Mutational analysis of a minibinder designed against NIF3-like protein 1

The target is NIF3-like protein 1 from Neoptera, represented by this sequence: MSTQISVGVDLKSIINFLKSFAPINLSESWDNTGLLVEPSTVTPVKCVLLTNDLTEDVLKEALEFKTGLIISYHPPIFKPLTKITTSSWKERIIGTCLENKIAIYSPHTSWDSISGGVNDWLAKGFDVETINPITPTNLSDNPNAGIGRFCILKKEITILEAVDIVKKLTSLQFINLALARSASLETKIKKIGICAGSGSSVLQNIQADLFLTGEMSHHSLLEAIHNNTSVILCNHSNSERGFLKEFSKILEGNFNKYDLKVLVSKTDRDPIQTI

The starting binder has this sequence: MSEQDLLNLLRRLFLKPYRKFLRPLELEYVKVLLYNATKKAMREIRERGGGGDDDDGDDGFTPEEVREVIRRVREAFEAQMRVYRRRLERRRRQ

Modelled complex:
Amino acid sequence: MSTQISVGVDLKSIINFLKSFAPINLSESWDNTGLLVEPSTVTPVKCVLLTNDLTEDVLKEALEFKTGLIISYHPPIFKPLTKITTSSWKERIIGTCLENKIAIYSPHTSWDSISGGVNDWLAKGFDVETINPITPTNLSDNPNAGIGRFCILKKEITILEAVDIVKKLTSLQFINLALARSASLETKIKKIGICAGSGSSVLQNIQADLFLTGEMSHHSLLEAIHNNTSVILCNHSNSERGFLKEFSKILEGNFNKYDLKVLVSKTDRDPIQTI
Amino acid sequence: MSEQDLLNLLRRLFLKPYRKFLRPLELEYVKVLLYNATKKAMREIRERGGGGDDDDGDDGFTPEEVREVIRRVREAFEAQMRVYRRRLERRRRQ
């Protein structure tokens, strides 16, 4: 009665849930998603660690928590590896995970695409009348799936108000702003294009009052401001990381019978600091 | 034909039929879909021409290029509209 032993969750059960939440076929064709590292000996998972990027600091955190599965939004294996030695930081991460029976799963662009995923999280601070994918997909039964989000607000807001919303959503003291040539902080906006991460390719093909993204190329920024569009940049991983907390609750709730511990990394951070 | 003239043509060809059947906000999104398909098609045609097909007269689009842009836009836009119509139909049932 007073003693209950958690036996953990089978890794395959967690992987099946991850694939049902965001099917791998929603990933971009250039992407490397799914189960990327699997130890030869399968043990029940008692702890899952979520991170935007899997760094050596995040790996130390995973070891301290006796993590059985890391969900890394960005794949730590993106280009094919010809060897696994100690010569690079990525190889060291993979080797250490295998030695400690830690699996790695990366959802990446599958989470960008789904309804209720990363881009919908990034849009969440705005009071929208409509929200639709910029690049819809026909590879999903969910008609709201697709890359990016085009939002029309219920009421116009100023650019300054949009900046404040983004700071609050991302918990950032500072963000970067490129004002359209005819705009000021008091300019009213209603149509917002949103793309987490690197937004240049998705956002370059729409017209809006404001773009919200992590990063955008210099030439895309010039194009936007000359096309009467202001741009908020919050850096790459800052535009993505906040979704992890929402997903942790979803995953924990799905496996609450098994007392699965789901943690969001506290050492994961954007490498760029504004000083 | 200039890029702006082609954009205006594509709006007449593809947007006008929907003006009576879509709410104003739905039409705003359909404009996004059409613009996206159009810019993609224009970019692809210009990249094929990467200096090899056009000498220096590439300030706009040739008649053949216009026909190819229209064809690509029709294909991409119709595919996107099929997805969007399913979503509208589902939303209206709720």
């Amino acid at each position: 009665m007073s003693t209950q032993i958690s036996v953990g969750v089978d890794l395959k059960s967690i992987i099946n849930f991850l694939k049902s939440f965001a099917p791998i076929n929603l990933s971009e064709s250039w992407d490397n998603t799914g189960l990327l590292v699997e130890p030869s000996t399968v043990t029940p998972v008692k702890c899952v660690l979520l991170t935007n990027d899997l760094t050596e600091d995040v790996l130390k955190e995973a070891l301290e928590f006796k993590t059985g599965l890391i969900i890394s939004y960005h794949p730590p294996i993106f280009k094919p590896l010809t060897k696994i030695t100690t010569s690079s930081w990525k190889e060291r991460i993979i080797g250490t995970c295998l030695e400690n029976k830690i699996a790695i799963y990366s959802p990446h662009t599958s989470w960008d695409s789904i309804s209720g995923g990363v881009n919908d999280w990034l849009a969440k601070g705005f009071d929208v009348e409509t929200i639709n994918p910029i690049t819809p997909t026909n590879l999903s039964d969910n008609p709201n799936a697709g890359i990016g989000r085009f939002c029309i607000l219920k009421k116009e807001i100023t650019i300054l108000e949009a900046v404040d919303i983004v700071k609050k959503l991302t918990s950032l003291q500072f963000i970067n702003l490129a004002l359209a040539r005819s705009a000021s902080l008091e300019t009213k906006i209603k149509k917002i294009g949103i793309c987490a991460g690197s937004g240049s390719s998705v956002l370059q093909n729409i017209q809006a009052d404001l773009f919200l993204t992590g990063e955008m190329s210099h030439h895309s920024l010039l194009e936007a401001i000359h096309n009467n569009t202001s741009v908020i940049l919050c850096n790459h991983s800052n535009s993505e990381r906040g979704f992890l907390k929402e997903f942790s609750k979803i995953l924990e709730g799905n496996f609450n019978k098994y007392d699965l511990k789901v943690l969001v990394s506290k050492t994961d951070r954007d490498p760029i600091q504004t000083i | 034909m200039s890029e702006q003239d082609l954009l205006n043509l594509l709006r007449r060809l593809f947007l006008k039929p929907y003006r009576k059947f879509l709410r104003p906000l739905e039409l705003e999104y359909v404009k996004v879909l059409l613009y996206n398909a159009t810019k993609k098609a224009m970019r692809e045609i210009r990249e094929r021409g990467g200096g090899g097909d056009d000498d220096d007269g590439d300030d706009g689009f040739t008649p053949e290029e216009v026909r190819e842009v229209i064809r690509r836009v029709r294909e991409a836009f119709e595919a996107q509209m099929r997805v969007y119509r399913r979503r509208l139909e589902r939303r209206r049932r709720q």

Every effect described here, like every structure, rests on a computed prediction of the interface rather than on measurement.

1. The first mutation is Tyr29→Trp, in helix 2 of the binder. Tyr29 lies against target Asn132 and Pro133 and forms a hydrogen bond with the Pro133 backbone. The variant is a far poorer predicted binder than the starting design, which remains the parent sequence. No reliable complex emerges, so the tryptophan's contacts are unknown. Its larger ring lacks the tyrosine hydroxyl and probably cannot reproduce the backbone bond.

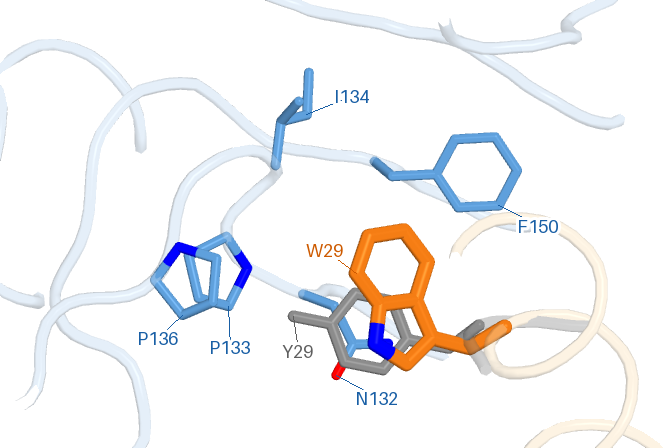
Tyr29→Trp, with the old side chain in gray, the new one in orange and target residues, including Asn132 and Pro133, in blue. These views use one predicted model apiece and draw its polar contacts as dashes; only those that persist from model to model count as bonds in the text.

2. In helix 3, Val83→Tyr replaces a small side chain that touches target Asn138. Predicted binding is essentially unchanged, and the parent sequence is kept. The tyrosine rests on target Pro143 and hydrogen-bonds to the backbone of Asn142, while binder Asn36 gains a hydrogen bond to target Asn205. These gains may simply offset the lost contact with Asn138.

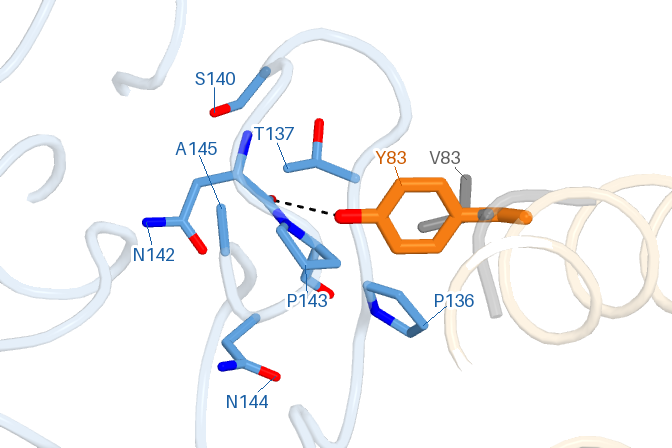
Val83→Tyr beside target Asn142, Pro143 and Asn144.

3. Tyr29→Phe removes the hydroxyl from the binder ring that meets target Asn132 and Pro133 and bonds to the latter's backbone. This round yields a much poorer predicted binder, and tyrosine stays. The variant cannot be placed on the target with confidence. Because the ring itself is preserved, the result suggests that the hydroxyl's hydrogen bond anchors helix 2 in a way that aromatic packing alone cannot.

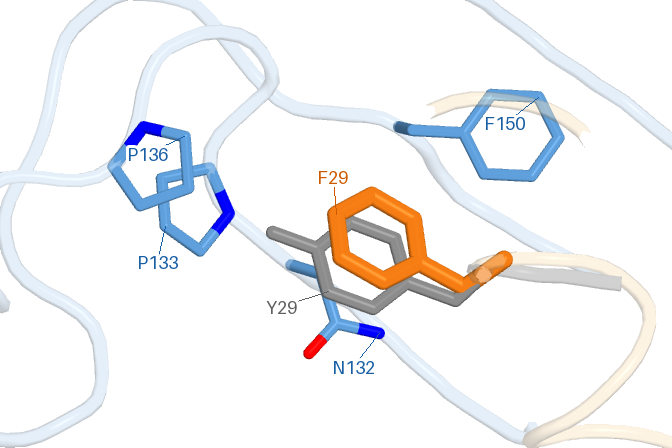
Tyr29→Phe with target Asn132, Pro133, Pro136 and Phe150.

4. Further along helix 2, Tyr35→His alters a residue that lies across the target loop of Asn205, Ile206 and Gln207. The variant is a better predicted binder and becomes the parent sequence. Histidine retains only the contact with Gln207, so the contacts do not explain the gain. One possibility is that a smaller, more polar ring is easier to accommodate beside the loop's amide side chains.

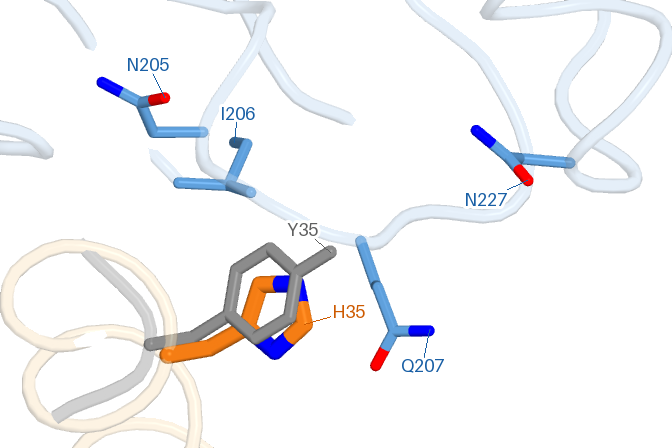
Tyr35→His next to target Asn205, Ile206 and Gln207.

5. Tyr29→Phe is now made with His35 in place. In this parent sequence, Tyr29 touches target Asn132 and still bonds to the Pro133 backbone. Once again the phenylalanine variant is a far poorer predicted binder, and it is discarded. Its position on the target is uncertain, and the apparent need for the hydroxyl holds with either residue at binder position 35.

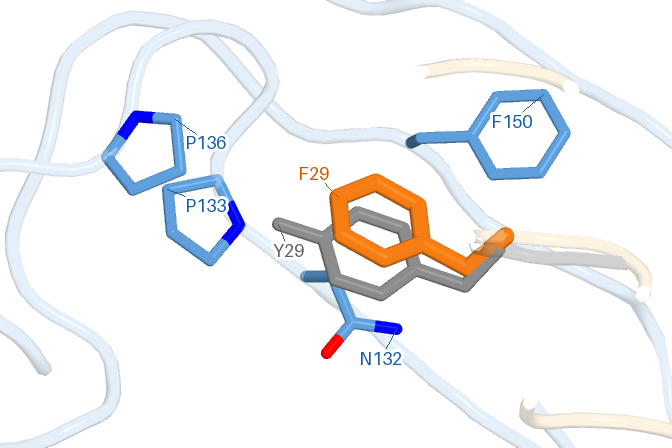
Tyr29→Phe shown among target Asn132, Pro133, Pro136 and Phe150.

6. Glu28→Tyr exchanges an acidic residue of helix 2 for an aromatic one. The glutamate contacts target Ile152 and forms a salt bridge with Lys191, both in strands. The result is a much poorer predicted binder, so Glu28 is retained. There is no dependable arrangement of the complex to inspect. Loss of the charge pair is a likely cause, although the bulk of the ring could also contribute.

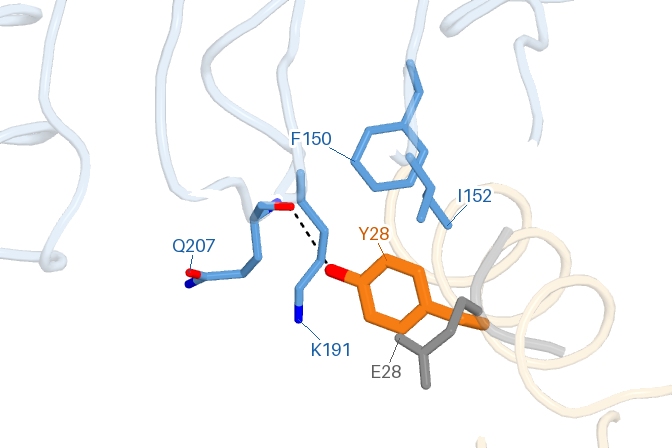
Glu28→Tyr near target Phe150, Ile152 and Lys191.

7. Lys40→Asn affects a helix 2 residue that only grazes target Thr135 and Asn205. The variant is neither a better nor a poorer predicted binder, and it is not carried forward. Asparagine does form a hydrogen bond with target Asn205. At the rim of an interface, such a bond may be worth little more than the bonds to water that it replaces.

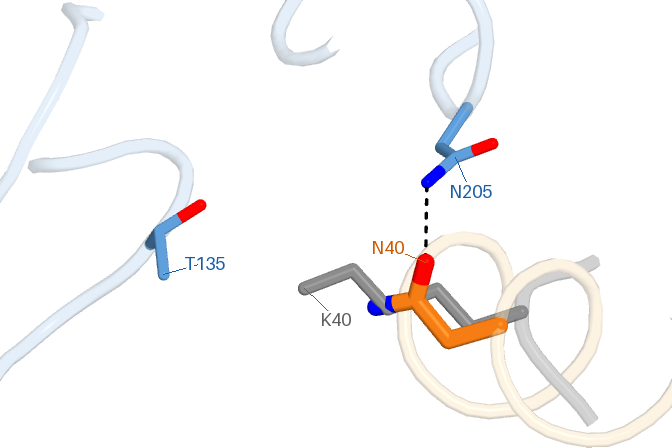
Lys40→Asn with target Thr135 and Asn205.

8. Val32→Asn puts a polar side chain in helix 2 where valine meets the hydrophobic target residues Phe150 and Ile206. Predicted binding stays about level, leaving the parent sequence as it is. Asparagine keeps both contacts and adds a hydrogen bond to the backbone of target Gln207, while binder Arg90 loses its bond to the backbone of target Asp141. The new bond may compensate for placing an amide against a nonpolar surface.

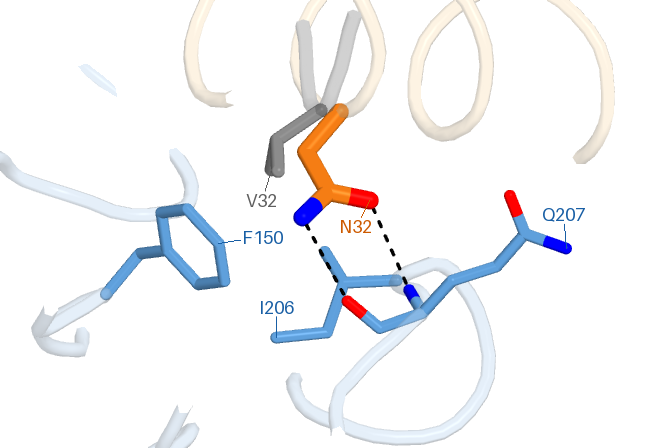
Val32→Asn alongside target Phe150, Ile206 and Gln207.

9. Leu25→Ala shortens a helix 2 side chain that covers target strand residues Glu129, Thr130 and Ile152. The variant is a comparable predicted binder and is not adopted. Alanine reaches only Ile152. Elsewhere, binder Glu28 and Tyr29 gain contact with target Phe150, and Glu28 settles against Lys191, whereas binder His35, Asn36 and Lys39 lose packing at the target's Asn205–Gln207 loop. This redistribution may make up for the missing bulk.

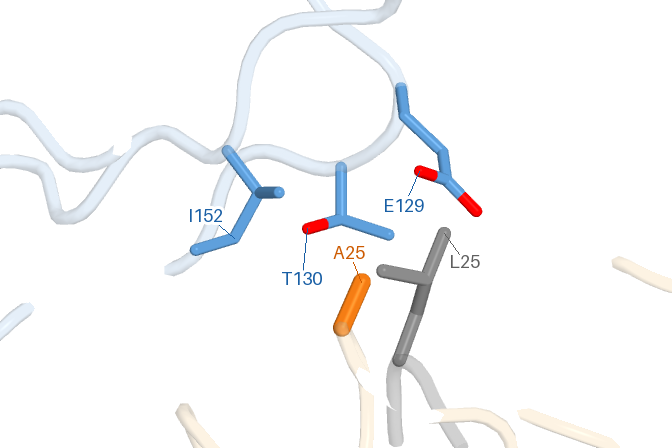
Leu25→Ala opposite target Glu129, Thr130 and Ile152.

10. Arg90→Lys keeps a positive charge near the end of helix 3, where arginine hydrogen-bonds to the backbone of target Asp141. The round makes little difference to predicted binding, and the parent sequence stands. Lysine has no persistent contact with the target, which suggests that this peripheral bond contributes little.

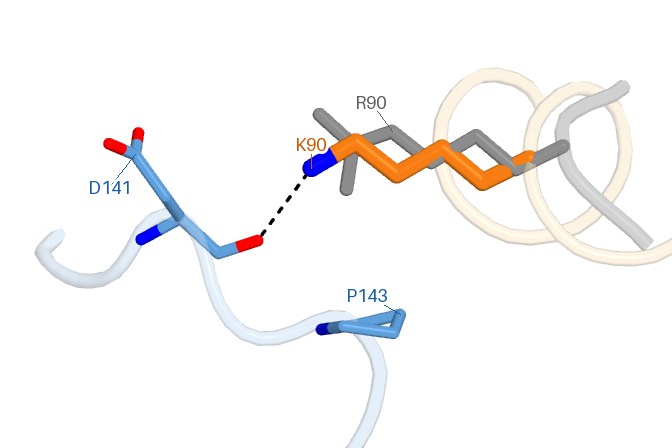
Arg90→Lys with target Asp141 and Pro143.

11. Arg43→Pro changes a helix 2 residue that hydrogen-bonds to target Asn205. The variant is a poorer predicted binder and is set aside. Proline makes no lasting target contact. Binder His35 shifts from target Gln207 to Asn205, binder Asn36 loses its bond to the Ile134 backbone, and binder Lys39 parts from Asn205. The missing arginine bond may account for the decline, perhaps together with proline's tendency to distort helices.

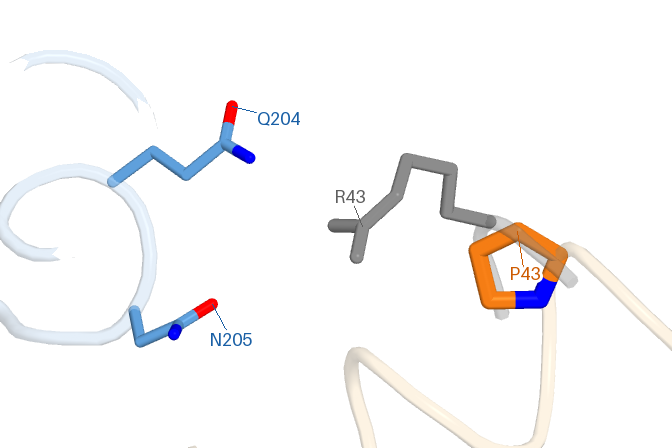
Arg43→Pro beside target Gln204 and Asn205.

12. Arg43→His replaces the same partner of target Asn205 with a residue more compatible with a helix. This too gives a poorer predicted binder, and arginine is kept. Histidine does not engage the target consistently, but the other contacts are preserved. Both replacements lose the bond to Asn205, so the reach and hydrogen bonding of arginine offer a simpler explanation than helix distortion alone.

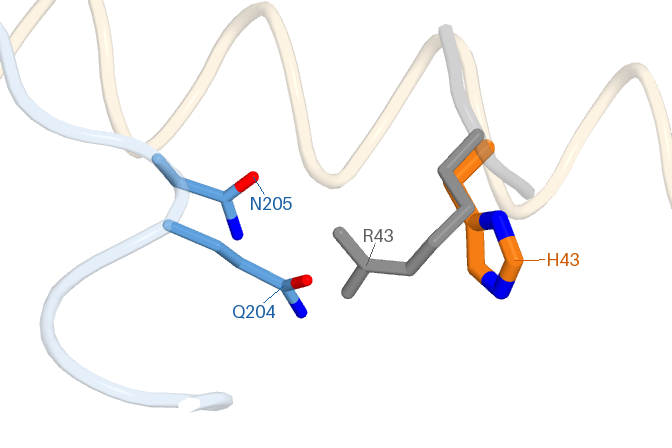
Arg43→His near target Gln204 and Asn205.

13. Arg87→Lys concerns a well-connected residue of helix 3. Arginine hydrogen-bonds to target Asn132, Asn144 and the Ile131 backbone, and lies against Asn132, Pro143 and Asn144. As a predicted binder the variant roughly matches the parent sequence, which is retained. Lysine preserves the hydrogen bonds and the Pro143 contact, probably because it too is a long, positively charged donor. Among other shifts, binder Arg86 gains a salt bridge with target Asp141 as binder Arg90 loses its bond there.

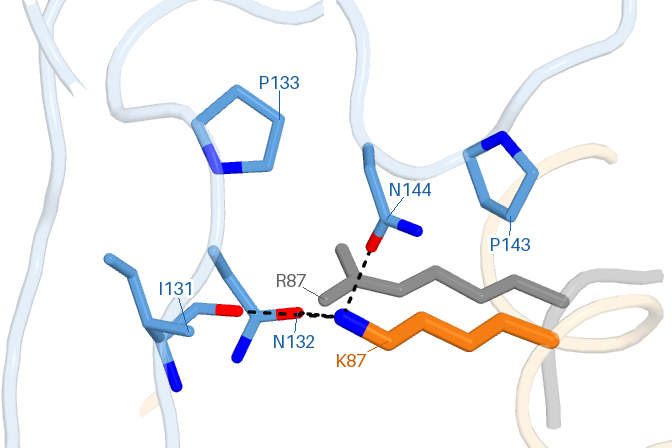
Arg87→Lys among target Ile131, Asn132, Pro143 and Asn144.

14. Asn36→Ser trims a helix 2 residue that bonds to the backbone of target Ile134, touches Asn205 and shares a backbone-to-backbone hydrogen bond with it. Predicted binding hardly moves, and the mutation is not kept. Serine retains only the bond between backbones. That interaction needs no particular side chain, which may explain the tolerance.

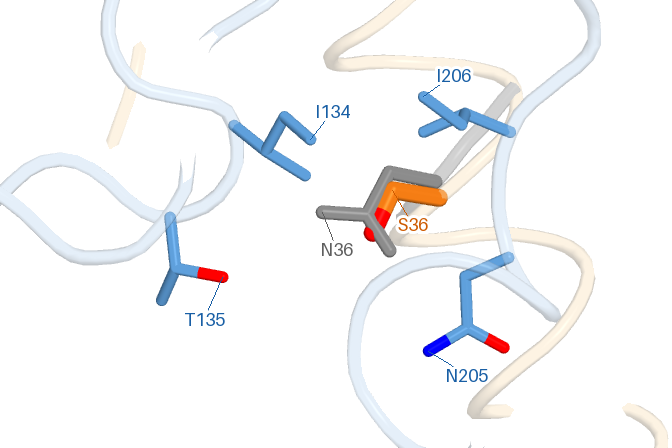
Asn36→Ser with target Ile134, Thr135, Asn205 and Ile206.

15. Val32→Met introduces a longer, flexible nonpolar side chain where valine rests on target Phe150 and Ile206. The variant is a far better predicted binder and becomes the parent sequence. Methionine keeps both contacts and also reaches target Ile134. It probably fills this hydrophobic patch more completely than valine or asparagine, neither of which extends that far.

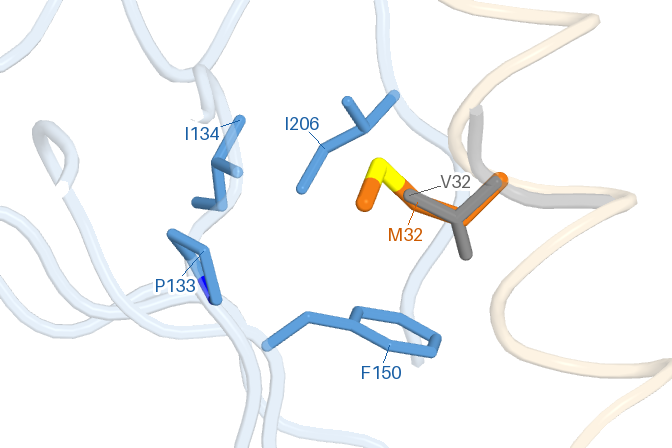
Val32→Met with target Pro133, Ile134, Phe150 and Ile206.

The best design overall carries Val32→Met/Tyr35→His. It is a far better predicted binder than the starting design, with a confidently modelled interface, and has this sequence: MSEQDLLNLLRRLFLKPYRKFLRPLELEYVKMLLHNATKKAMREIRERGGGGDDDDGDDGFTPEEVREVIRRVREAFEAQMRVYRRRLERRRRQ

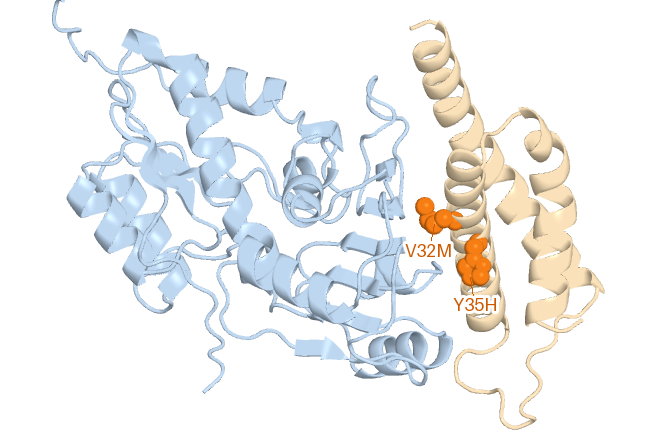
The whole final complex, with the target in pale blue, the binder in pale orange and the Met32 and His35 side chains as orange spheres.

The predictions favor a binder whose helix 2 carries the interface across the target's strands and adjoining loops. They call for tyrosine at position 29, apparently for its hydrogen bond to the backbone of target Pro133, and glutamate at 28, opposite target Lys191. Position 32 does best with a long nonpolar side chain, methionine, spanning target Ile134, Phe150 and Ile206. Along the target's Asn205–Gln207 loop, histidine is preferred to tyrosine at binder position 35, and arginine at 43 supplies a far-reaching hydrogen bond donor. In helix 3, either arginine or lysine at 87 can bond to target Asn132 and Asn144.

The mutations to avoid, according to the predictions, are phenylalanine or tryptophan at 29, tyrosine at 28 and, less severely, proline or histidine at 43. Binder positions 25, 36, 40, 83 and 90 tolerate the substitutions tried, and new hydrogen bonds from positions 32, 40 and 83 bring no clear benefit. The largest predicted gain comes from extending hydrophobic contact at position 32 while the polar anchors stay in place.